The target is a HEAT repeat-containing PBS lyase from Cylindrospermum.

Target sequence: MTTFVLGLCLTLLTIGNCQLPSQVANPEKVLLMKDVSMMDKKQDAARYLADLDSPDQYVRSQAAVALQRMGHPRALEACLHTLNDGEDELHLDYTPAVFCLTEIGKPALAPLLDRLLDNDEITRLRAERAVEGITIRLLANGKDRMETEAQWREWWKEIGYSYNADPETRRVNVARLRAWIESQ

Starting minibinder sequence: MTKEEEIRALLYRAKELIFIINGRDLTDEYIERLVDEVMEEYSPEEQDKVIKKLKKFVKFLEAFAQ

Predicted complex (target, then binder):
Amino acid sequence: MTTFVLGLCLTLLTIGNCQLPSQVANPEKVLLMKDVSMMDKKQDAARYLADLDSPDQYVRSQAAVALQRMGHPRALEACLHTLNDGEDELHLDYTPAVFCLTEIGKPALAPLLDRLLDNDEITRLRAERAVEGITIRLLANGKDRMETEAQWREWWKEIGYSYNADPETRRVNVARLRAWIESQ
Amino acid sequence: MTKEEEIRALLYRAKELIFIINGRDLTDEYIERLVDEVMEEYSPEEQDKVIKKLKKFVKFLEAFAQ
Repeated sequence: MTTFVLGLCLTLLTIGNCQLPSQVANPEKVLLMKDVSMMDKKQDAARYLADLDSPDQYVRSQAAVALQRMGHPRALEACLHTLNDGEDELHLDYTPAVFCLTEIGKPALAPLLDRLLDNDEITRLRAERAVEGITIRLLANGKDRMETEAQWREWWKEIGYSYNADPETRRVNVARLRAWIESQ
Repeated sequence: MTKEEEIRALLYRAKELIFIINGRDLTDEYIERLVDEVMEEYSPEEQDKVIKKLKKFVKFLEAFAQ
């Protein structure tokens, strides 16, 4: 317990700017602005994809967030690649990728199962935080948020996964989670 | 406001925001364990760094929750 502050002592996320929609008064300008915006997105995406290989963890992290924010088809892969990036020396539970994986939702669950079995404890912890956010959302189904969280806690206890359990226990619990995912 | 009070306030704000964003309830007990750990195991200088990082984290969460 003394090796890190677990929980919410968290990396500053430098999310790239969300630009506000332009106002346009003329349909011809709207069509032209869409064409220019599409070209800018292609150039930006190429830059962000290259940035995923940067030696700078903050550059890698920002690139993955940007790819997720633009809805890029490689966003899931990018967020998995940068799961540990964007955190300073505090070894926090949450990185920017964890929140992005939660937004991606159900498609992220299967590849996250591999990270729940990773040899690195911090990787397992961050994967668990992503899985928790995703599965709470999947179980919400129109219910009150407090009721959803309480029911999720009961369900999570049945899965039994903990990032710091022994490897065999983790394997059993991940298999249980995999079966649940496949039944959804 | 003392450093402890400031750290506690920031952590409870983050707890609230994570509930809004993810639906995960991090419980008061969990937050108080983090406060105790920071106050018991961190130097005053490290506590100042924690405060700075928590302020940035809360700002990120507020933007994310919008």

Every structure here is model-generated, and every effect on binding is predicted from those structures rather than measured.

## Step 1: Asp25Lys/Glu41Asp

The binder's Asp25, in the loop after helix 1, hydrogen-bonds through its backbone to the target's Glu149, despite their like charges. Glu41, in binder helix 2, has no lasting contact. Relative to the starting design, Asp25Lys/Glu41Asp is likely to be very detrimental to binding.

The variant cannot be placed reliably on the target. Lysine might seem a natural partner for Glu149, but the contacts neither explain the loss nor show which edit causes it. The starting sequence remains the working design.

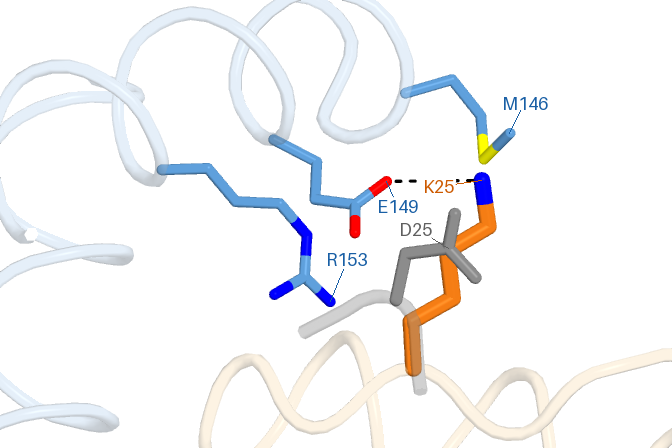
Asp25Lys near the target's Met146, Glu149 and Arg153, with the old side chain gray, the new one orange and target residues blue. Throughout, dashed lines are the polar contacts of just the one model drawn; the description keeps to bonds found in a majority of the models.

## Step 2: Arg24Tyr/Lys49Phe

The binder's loop residue Arg24 forms salt bridges with the target's Glu132 and Glu149 and lies against Ile136 and Trp152. Lys49, in binder helix 3, makes no steady contact. Against the working design, Arg24Tyr/Lys49Phe likely loses heavily on binding.

Again, no dependable pose emerges. Tyrosine cannot form salt bridges, a plausible cause, though Phe49 may contribute. Both edits are dropped.

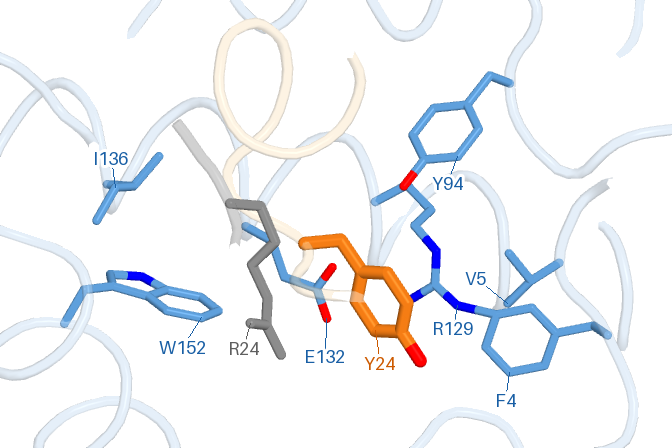
Arg24Tyr, with target residues including Arg129, Glu132, Ile136 and Trp152.

## Step 3: Leu26Glu

Leu26, in the same binder loop, rests against Leu8 in the target's hydrophobic N-terminal stretch. Leu26Glu is predicted to strengthen binding greatly.

Glu26 has no steady partner, but the binder shifts. Its Leu11 now meets the target's Leu90, Asn22 meets Phe99, and Arg24 trades Ile136 and Trp152 for Arg129, while Lys53 loses a salt bridge to Asp88. Removing an oily contact with the N-terminal stretch may let the binder settle into a better position. This becomes the working design.

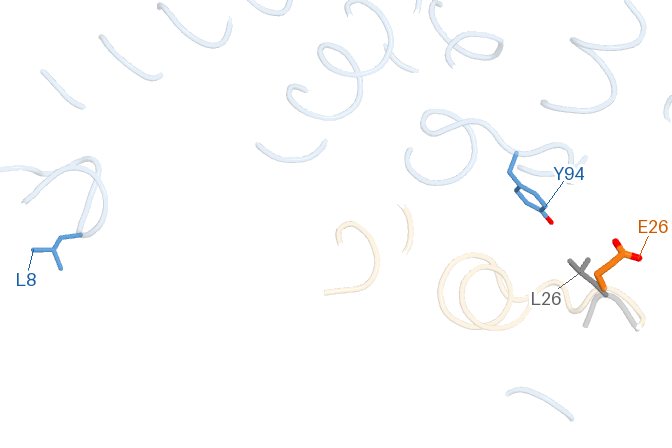
Leu26Glu, with the target's Leu8 and Tyr94.

## Step 4: Leu34Asn/Leu61Val

Leu34, in binder helix 2, touches the target's Leu92, and Leu61, in helix 3, touches the target's Phe99. The variant Leu34Asn/Leu61Val is predicted to have lower affinity than the working design.

Val61 still reaches Phe99, but Asn34 loses its hold. The pose shifts, separating the binder's Leu11 from Leu90 and its Ile18 from Phe99. Polar asparagine probably suits the target's leucine-bearing loop poorly, although the shorter valine could also matter. Neither edit is kept.

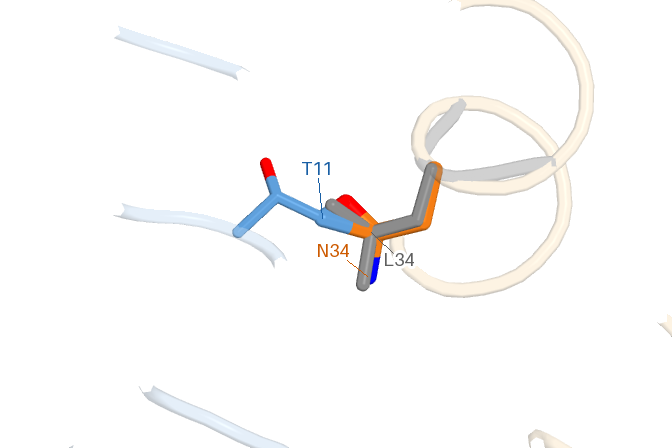
Leu34Asn near the target's Thr11, with the old binder overlaid on the new pose.

## Step 5: Ile20Lys

Ile20, in binder helix 1, makes a backbone hydrogen bond to the target's Arg145. With Ile20Lys included, the binder is expected to track the working design closely.

Lys20 makes the same bond. Because that contact uses the main chain, the side chain probably matters little. Ile20 stays.

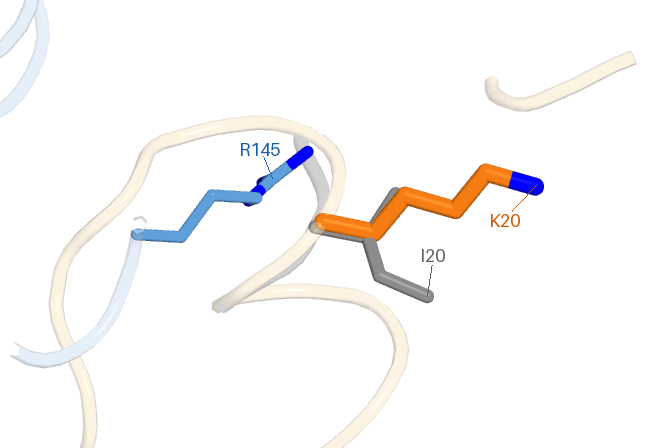
Ile20Lys beside the target's Arg145.

## Step 6: Leu11Pro/Ile18Leu

Both positions lie in binder helix 1, where Leu11 contacts the target's Leu90 and Leu92, and Ile18 contacts Tyr94 and Phe99. The prediction for Leu11Pro/Ile18Leu is sharply reduced affinity.

The model finds no convincing placement. Proline lacks the backbone NH that a helix needs, making it the likelier culprit, but Leu18 is not tested alone. The pair is discarded.

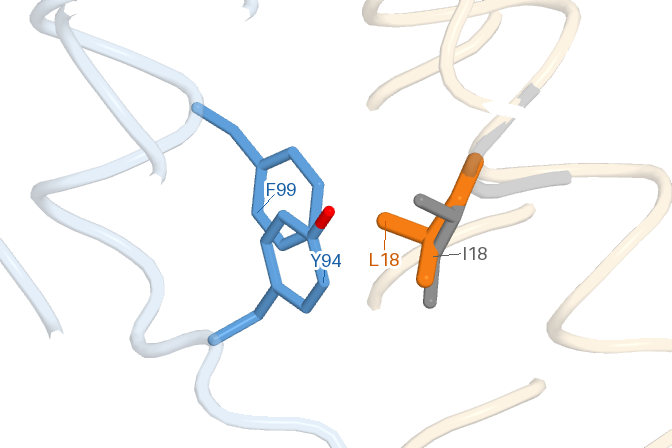
Ile18Leu near the target's Tyr94 and Phe99, with the variant overlaid on the earlier design's pose.

## Step 7: Tyr42Leu

Tyr42, in the loop after binder helix 2, only grazes the target's Glu89. Relative to the working design, Tyr42Leu is likely to harm binding severely.

Leu42 brushes the target's Leu13 in a shifted pose. The binder's Lys53 and Phe57 pick up Leu90 and His91, but Leu11 leaves Leu90, Ile18 leaves Phe99, and Tyr30 loses its hydrogen bond to the His91 backbone. Tyrosine's faint contact does not explain so large a loss; perhaps it supports the binder's own fold. Tyr42 is retained.

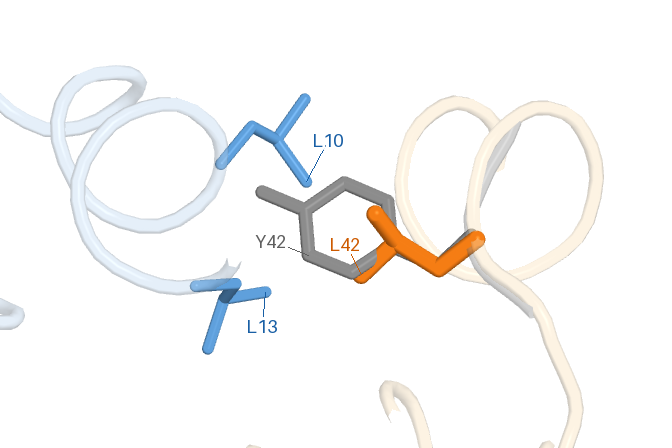
Tyr42Leu near the target's Leu10 and Leu13, with the old binder overlaid on the new pose.

## Step 8: Asn22Phe/Phe64Ile

Asn22, ending binder helix 1, touches the target's Tyr94 and Phe99 and hydrogen-bonds to Thr102 and the Arg129 backbone. Phe64, in binder helix 3, lies against the target's Arg69, Phe99 and Cys100. Against the working design, Asn22Phe/Phe64Ile likely loses on binding.

The binder adopts a different pose. Phe22 contacts Tyr94, Val98, Phe99, Arg129 and Gly133, but its ring cannot make asparagine's hydrogen bonds. Ile64 has only a backbone bond to Arg145. Either edit could be responsible, and neither is kept.

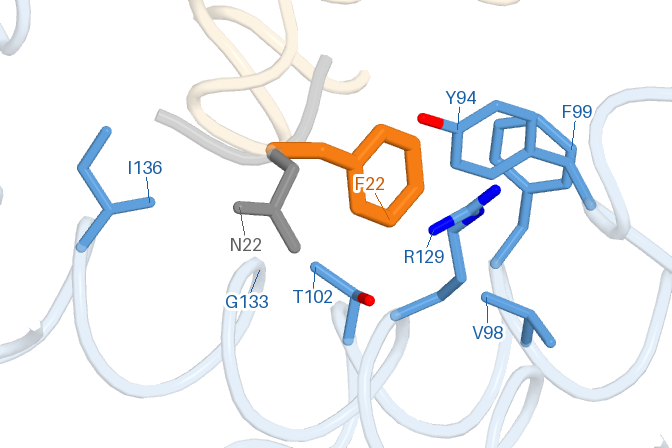
Asn22Phe among target residues including Tyr94, Val98, Phe99, Thr102 and Arg129.

## Step 9: Val50Pro/Phe64Tyr

In binder helix 3, Val50 touches the target's Leu90, while Phe64 meets Arg69, Phe99 and Cys100. Val50Pro/Phe64Tyr is predicted to weaken binding greatly.

Pro50 still touches Leu90, and Tyr64 adds hydrogen bonds to the target's Glu103 and the Phe99 backbone. These contacts do not account for the loss. Proline may strain the helix, or the new hydroxyl may be costly to remove from water. The working design is unchanged.

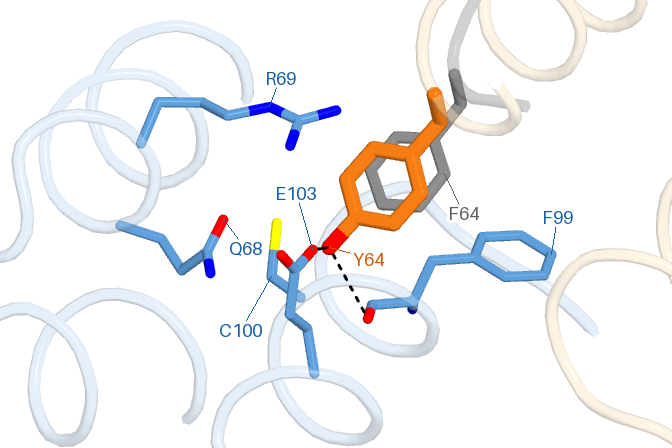
Phe64Tyr, with the target's Gln68, Arg69, Phe99, Cys100 and Glu103.

## Step 10: Phe60Met

Phe60, in binder helix 3, sits against the target's Pro96 and Phe99. The Phe60Met variant is predicted to have higher affinity.

Met60 keeps both partners. The binder's Lys56 now reaches Glu87 and its Phe64 reaches Pro96, although Ile18 and Phe57 leave Phe99 and Asn22 loses its bond to Thr102. Flexible methionine may fit this hydrophobic surface better than a rigid ring does. The edit joins the working design.

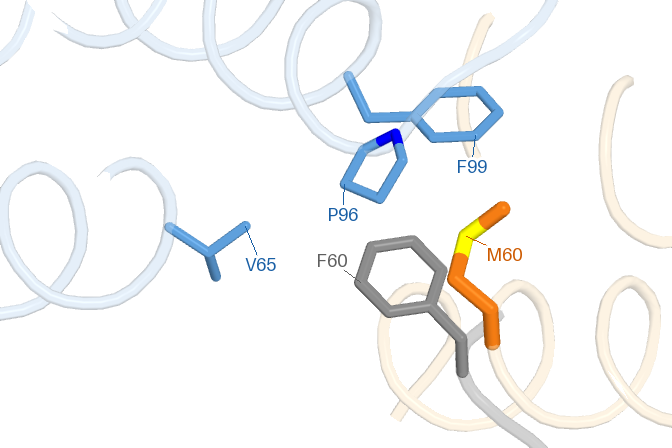
Phe60Met, with the target's Val65, Pro96 and Phe99.

## Step 11: Phe57Met

One turn earlier in the helix, the binder's Phe57 contacts Leu92 and Tyr94 in the target's loop. With Phe57Met included, the binder is expected to underperform the working design.

Met57 finds no lasting partner. As the pose shifts, the binder's Asn22 leaves Tyr94 and Phe99, and Lys56 leaves Glu87. This site seems to need the ring's broad face, so the benefit of methionine at position 60 does not transfer. Phe57 stays.

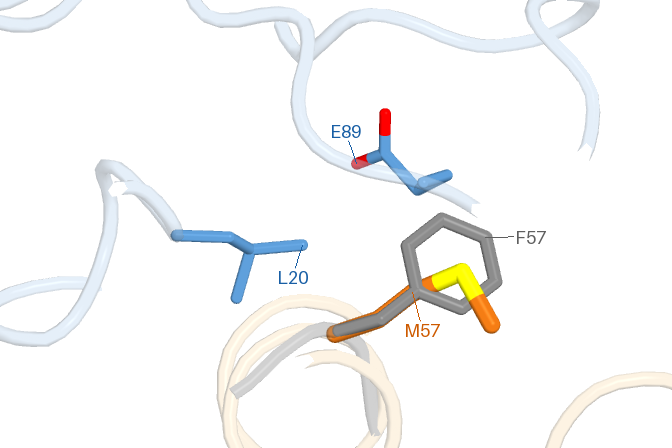
Phe57Met near the target's Leu20 and Glu89, with the old binder overlaid on the new pose.

## Step 12: Ala14Ile

Ala14, in binder helix 1, makes only glancing contact with the target's Leu92. The prediction for Ala14Ile is reduced affinity.

Ile14 gains no steady contact, while the binder's Asn22 loses Phe99 and its Phe57 loses Tyr94. The bulkier, branched side chain may displace its neighbors. Alanine is kept.

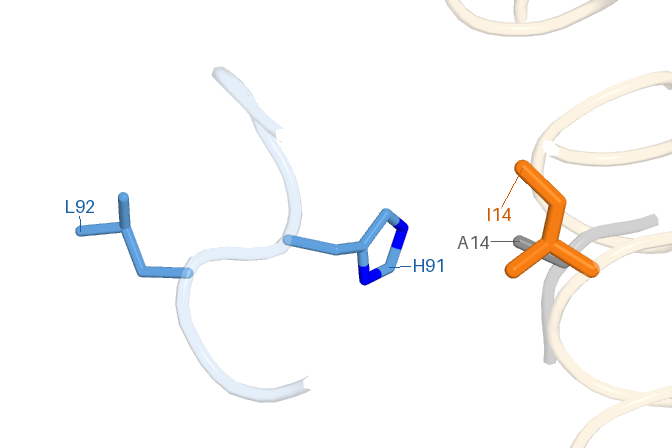
Ala14Ile near the target's His91 and Leu92.

## Step 13: Asp25Asn

The binder's loop residue Asp25 now lies against the target's Glu149 and makes backbone hydrogen bonds to Glu149 and Arg153. Relative to the working design, Asp25Asn is likely neutral for binding.

Asn25 preserves these contacts and also touches the target's Met146. The negative charge appears to matter little, as might be expected when the bonds come from the backbone. The edit is not adopted.

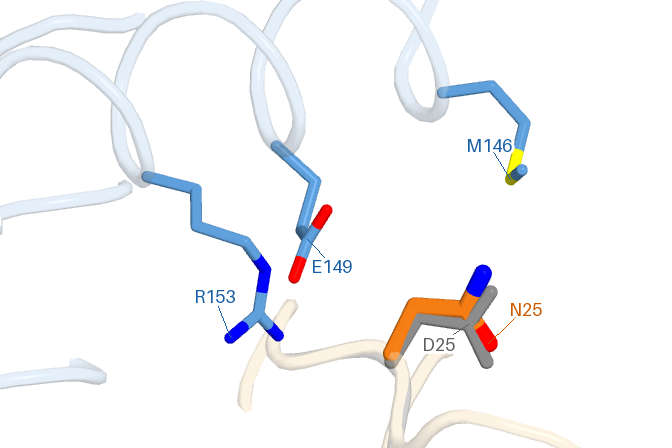
Asp25Asn, with the target's Met146, Glu149 and Arg153.

## Step 14: Ile21Leu/Phe64Met

Ile21, in binder helix 1, touches the target's Phe99 and bonds through its backbone to Arg137. Phe64, in helix 3, now contacts the target's Val65, Pro96, Phe99 and Cys100. Against the working design, Ile21Leu/Phe64Met likely wins on binding.

Leu21 keeps the same partners. Met64 gives up Cys100 but gains a backbone hydrogen bond to Arg69, and the binder's Lys56 loses its close packing with Glu87. Both new side chains may fit more comfortably around Phe99, but their contributions cannot be separated. Both enter the working design.

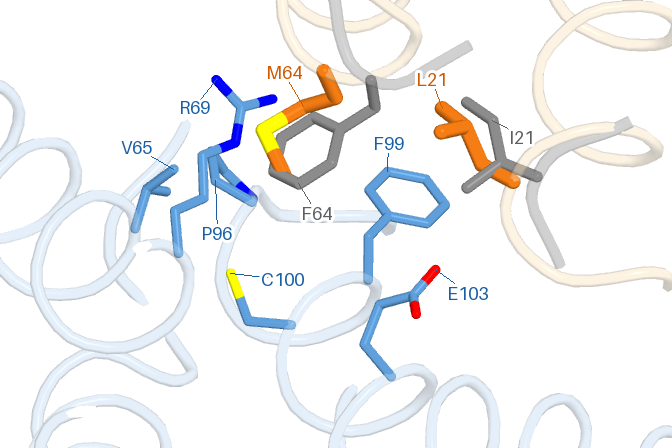
Phe64Met and Ile21Leu, with target residues including Val65, Arg69, Pro96 and Phe99.

## Step 15: Ile18Glu/Glu26Trp

Ile18, in binder helix 1, rests on the target's Tyr94, while Glu26, in the following loop, just brushes the target's Arg153. Ile18Glu/Glu26Trp is predicted to weaken binding greatly.

Glu18 still touches Tyr94, and Trp26 meets Arg129. The pose shifts, bringing the binder's Arg24 against Ile136 but pulling Leu11 and Val38 off Leu90 and Phe19 off Glu149. A charge against the aromatic ring may be costly, as may restoring a hydrophobic residue at position 26. Both edits are dropped.

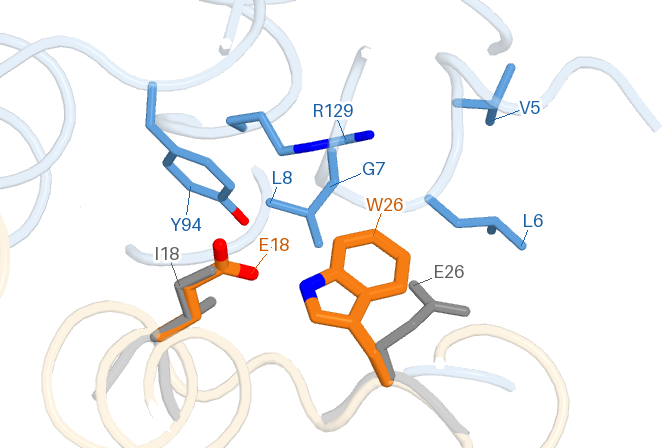
Glu26Trp and Ile18Glu, with target residues including Leu8, Tyr94 and Arg129, and the old binder overlaid on the new pose.

## Step 16: Asp25Tyr/Val38Ile

The binder's Asp25 still makes backbone bonds from its loop to the target's Glu149 and Arg153. Val38, in binder helix 2, touches the target's Leu90. The variant Asp25Tyr/Val38Ile is predicted to roughly preserve affinity.

Tyr25 keeps the Arg153 bond and leans on Met146, while Ile38 loses Leu90. In the shifted pose, the binder's Asn22 bonds to Thr102 and Gly23 to Arg145, but Leu11 leaves Leu90 and Phe19 loses its Arg145 bond. Gains and losses may cancel. Neither edit is carried forward.

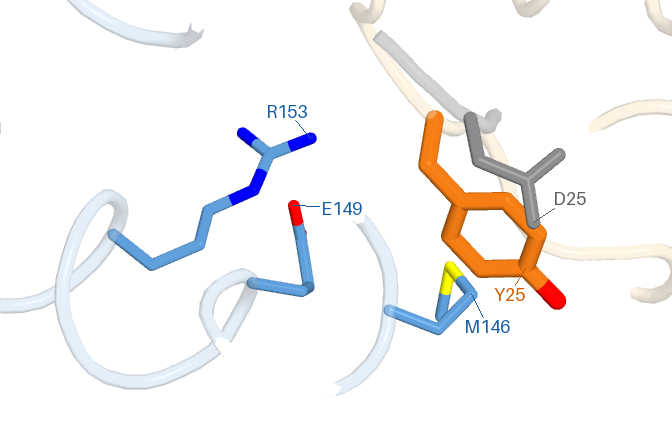
Asp25Tyr near the target's Met146, Glu149 and Arg153, with the old binder overlaid on the new pose.

## The resulting design

The best design overall comes from step 14 and carries Ile21Leu/Leu26Glu/Phe60Met/Phe64Met. It is predicted to bind far better than the starting design, with a confidently modelled interface.

Final sequence: MTKEEEIRALLYRAKELIFILNGRDETDEYIERLVDEVMEEYSPEEQDKVIKKLKKFVKMLEAMAQ

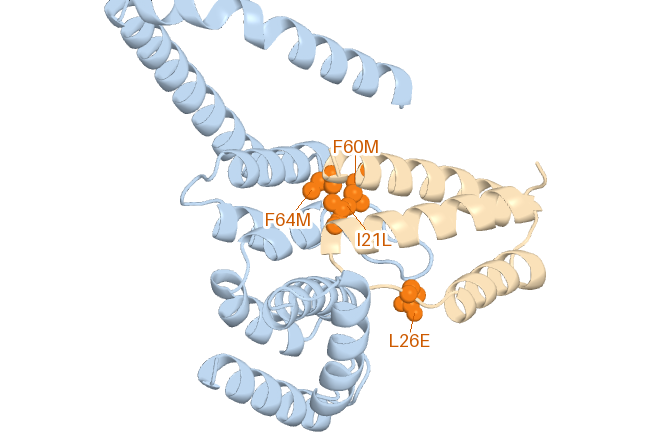
The final complex, with the target pale blue, the binder pale orange and the side chains that differ from the start shown as orange spheres.

## What the target wants

The predictions favor hydrophobic side chains on two neighboring target surfaces. Around the helical patch of Val65, Pro96 and Phe99, the binder places Leu21, Met60, Leu61 and Met64, with the clearest evidence for methionine at 60. The target's loop bearing Leu90, Leu92 and Tyr94 takes the binder's Leu11, Ile18, Leu34, Val38, Leu54 and Phe57. Position 57 does better with its ring, and nearby position 14 with a small side chain.

The polar contacts worth preserving run from binder Arg24 to target Glu132, from Lys56 to Glu87 and from Asn22 to the Arg129 backbone. The binder's backbone at positions 19 to 21 and 25 also bonds to the target's Arg137, Arg145, Glu149 and Arg153. Position 20 tolerates lysine, and position 25 tolerates asparagine and apparently tyrosine.

The predictions also favor glutamate over leucine at binder position 26, and tyrosine over leucine at 42, although neither makes much direct contact. On the less certain evidence of paired edits, they argue against proline within the helices, polar or charged residues at 18 and 34, aromatic replacements for Asn22 or Arg24, and lysine at 25.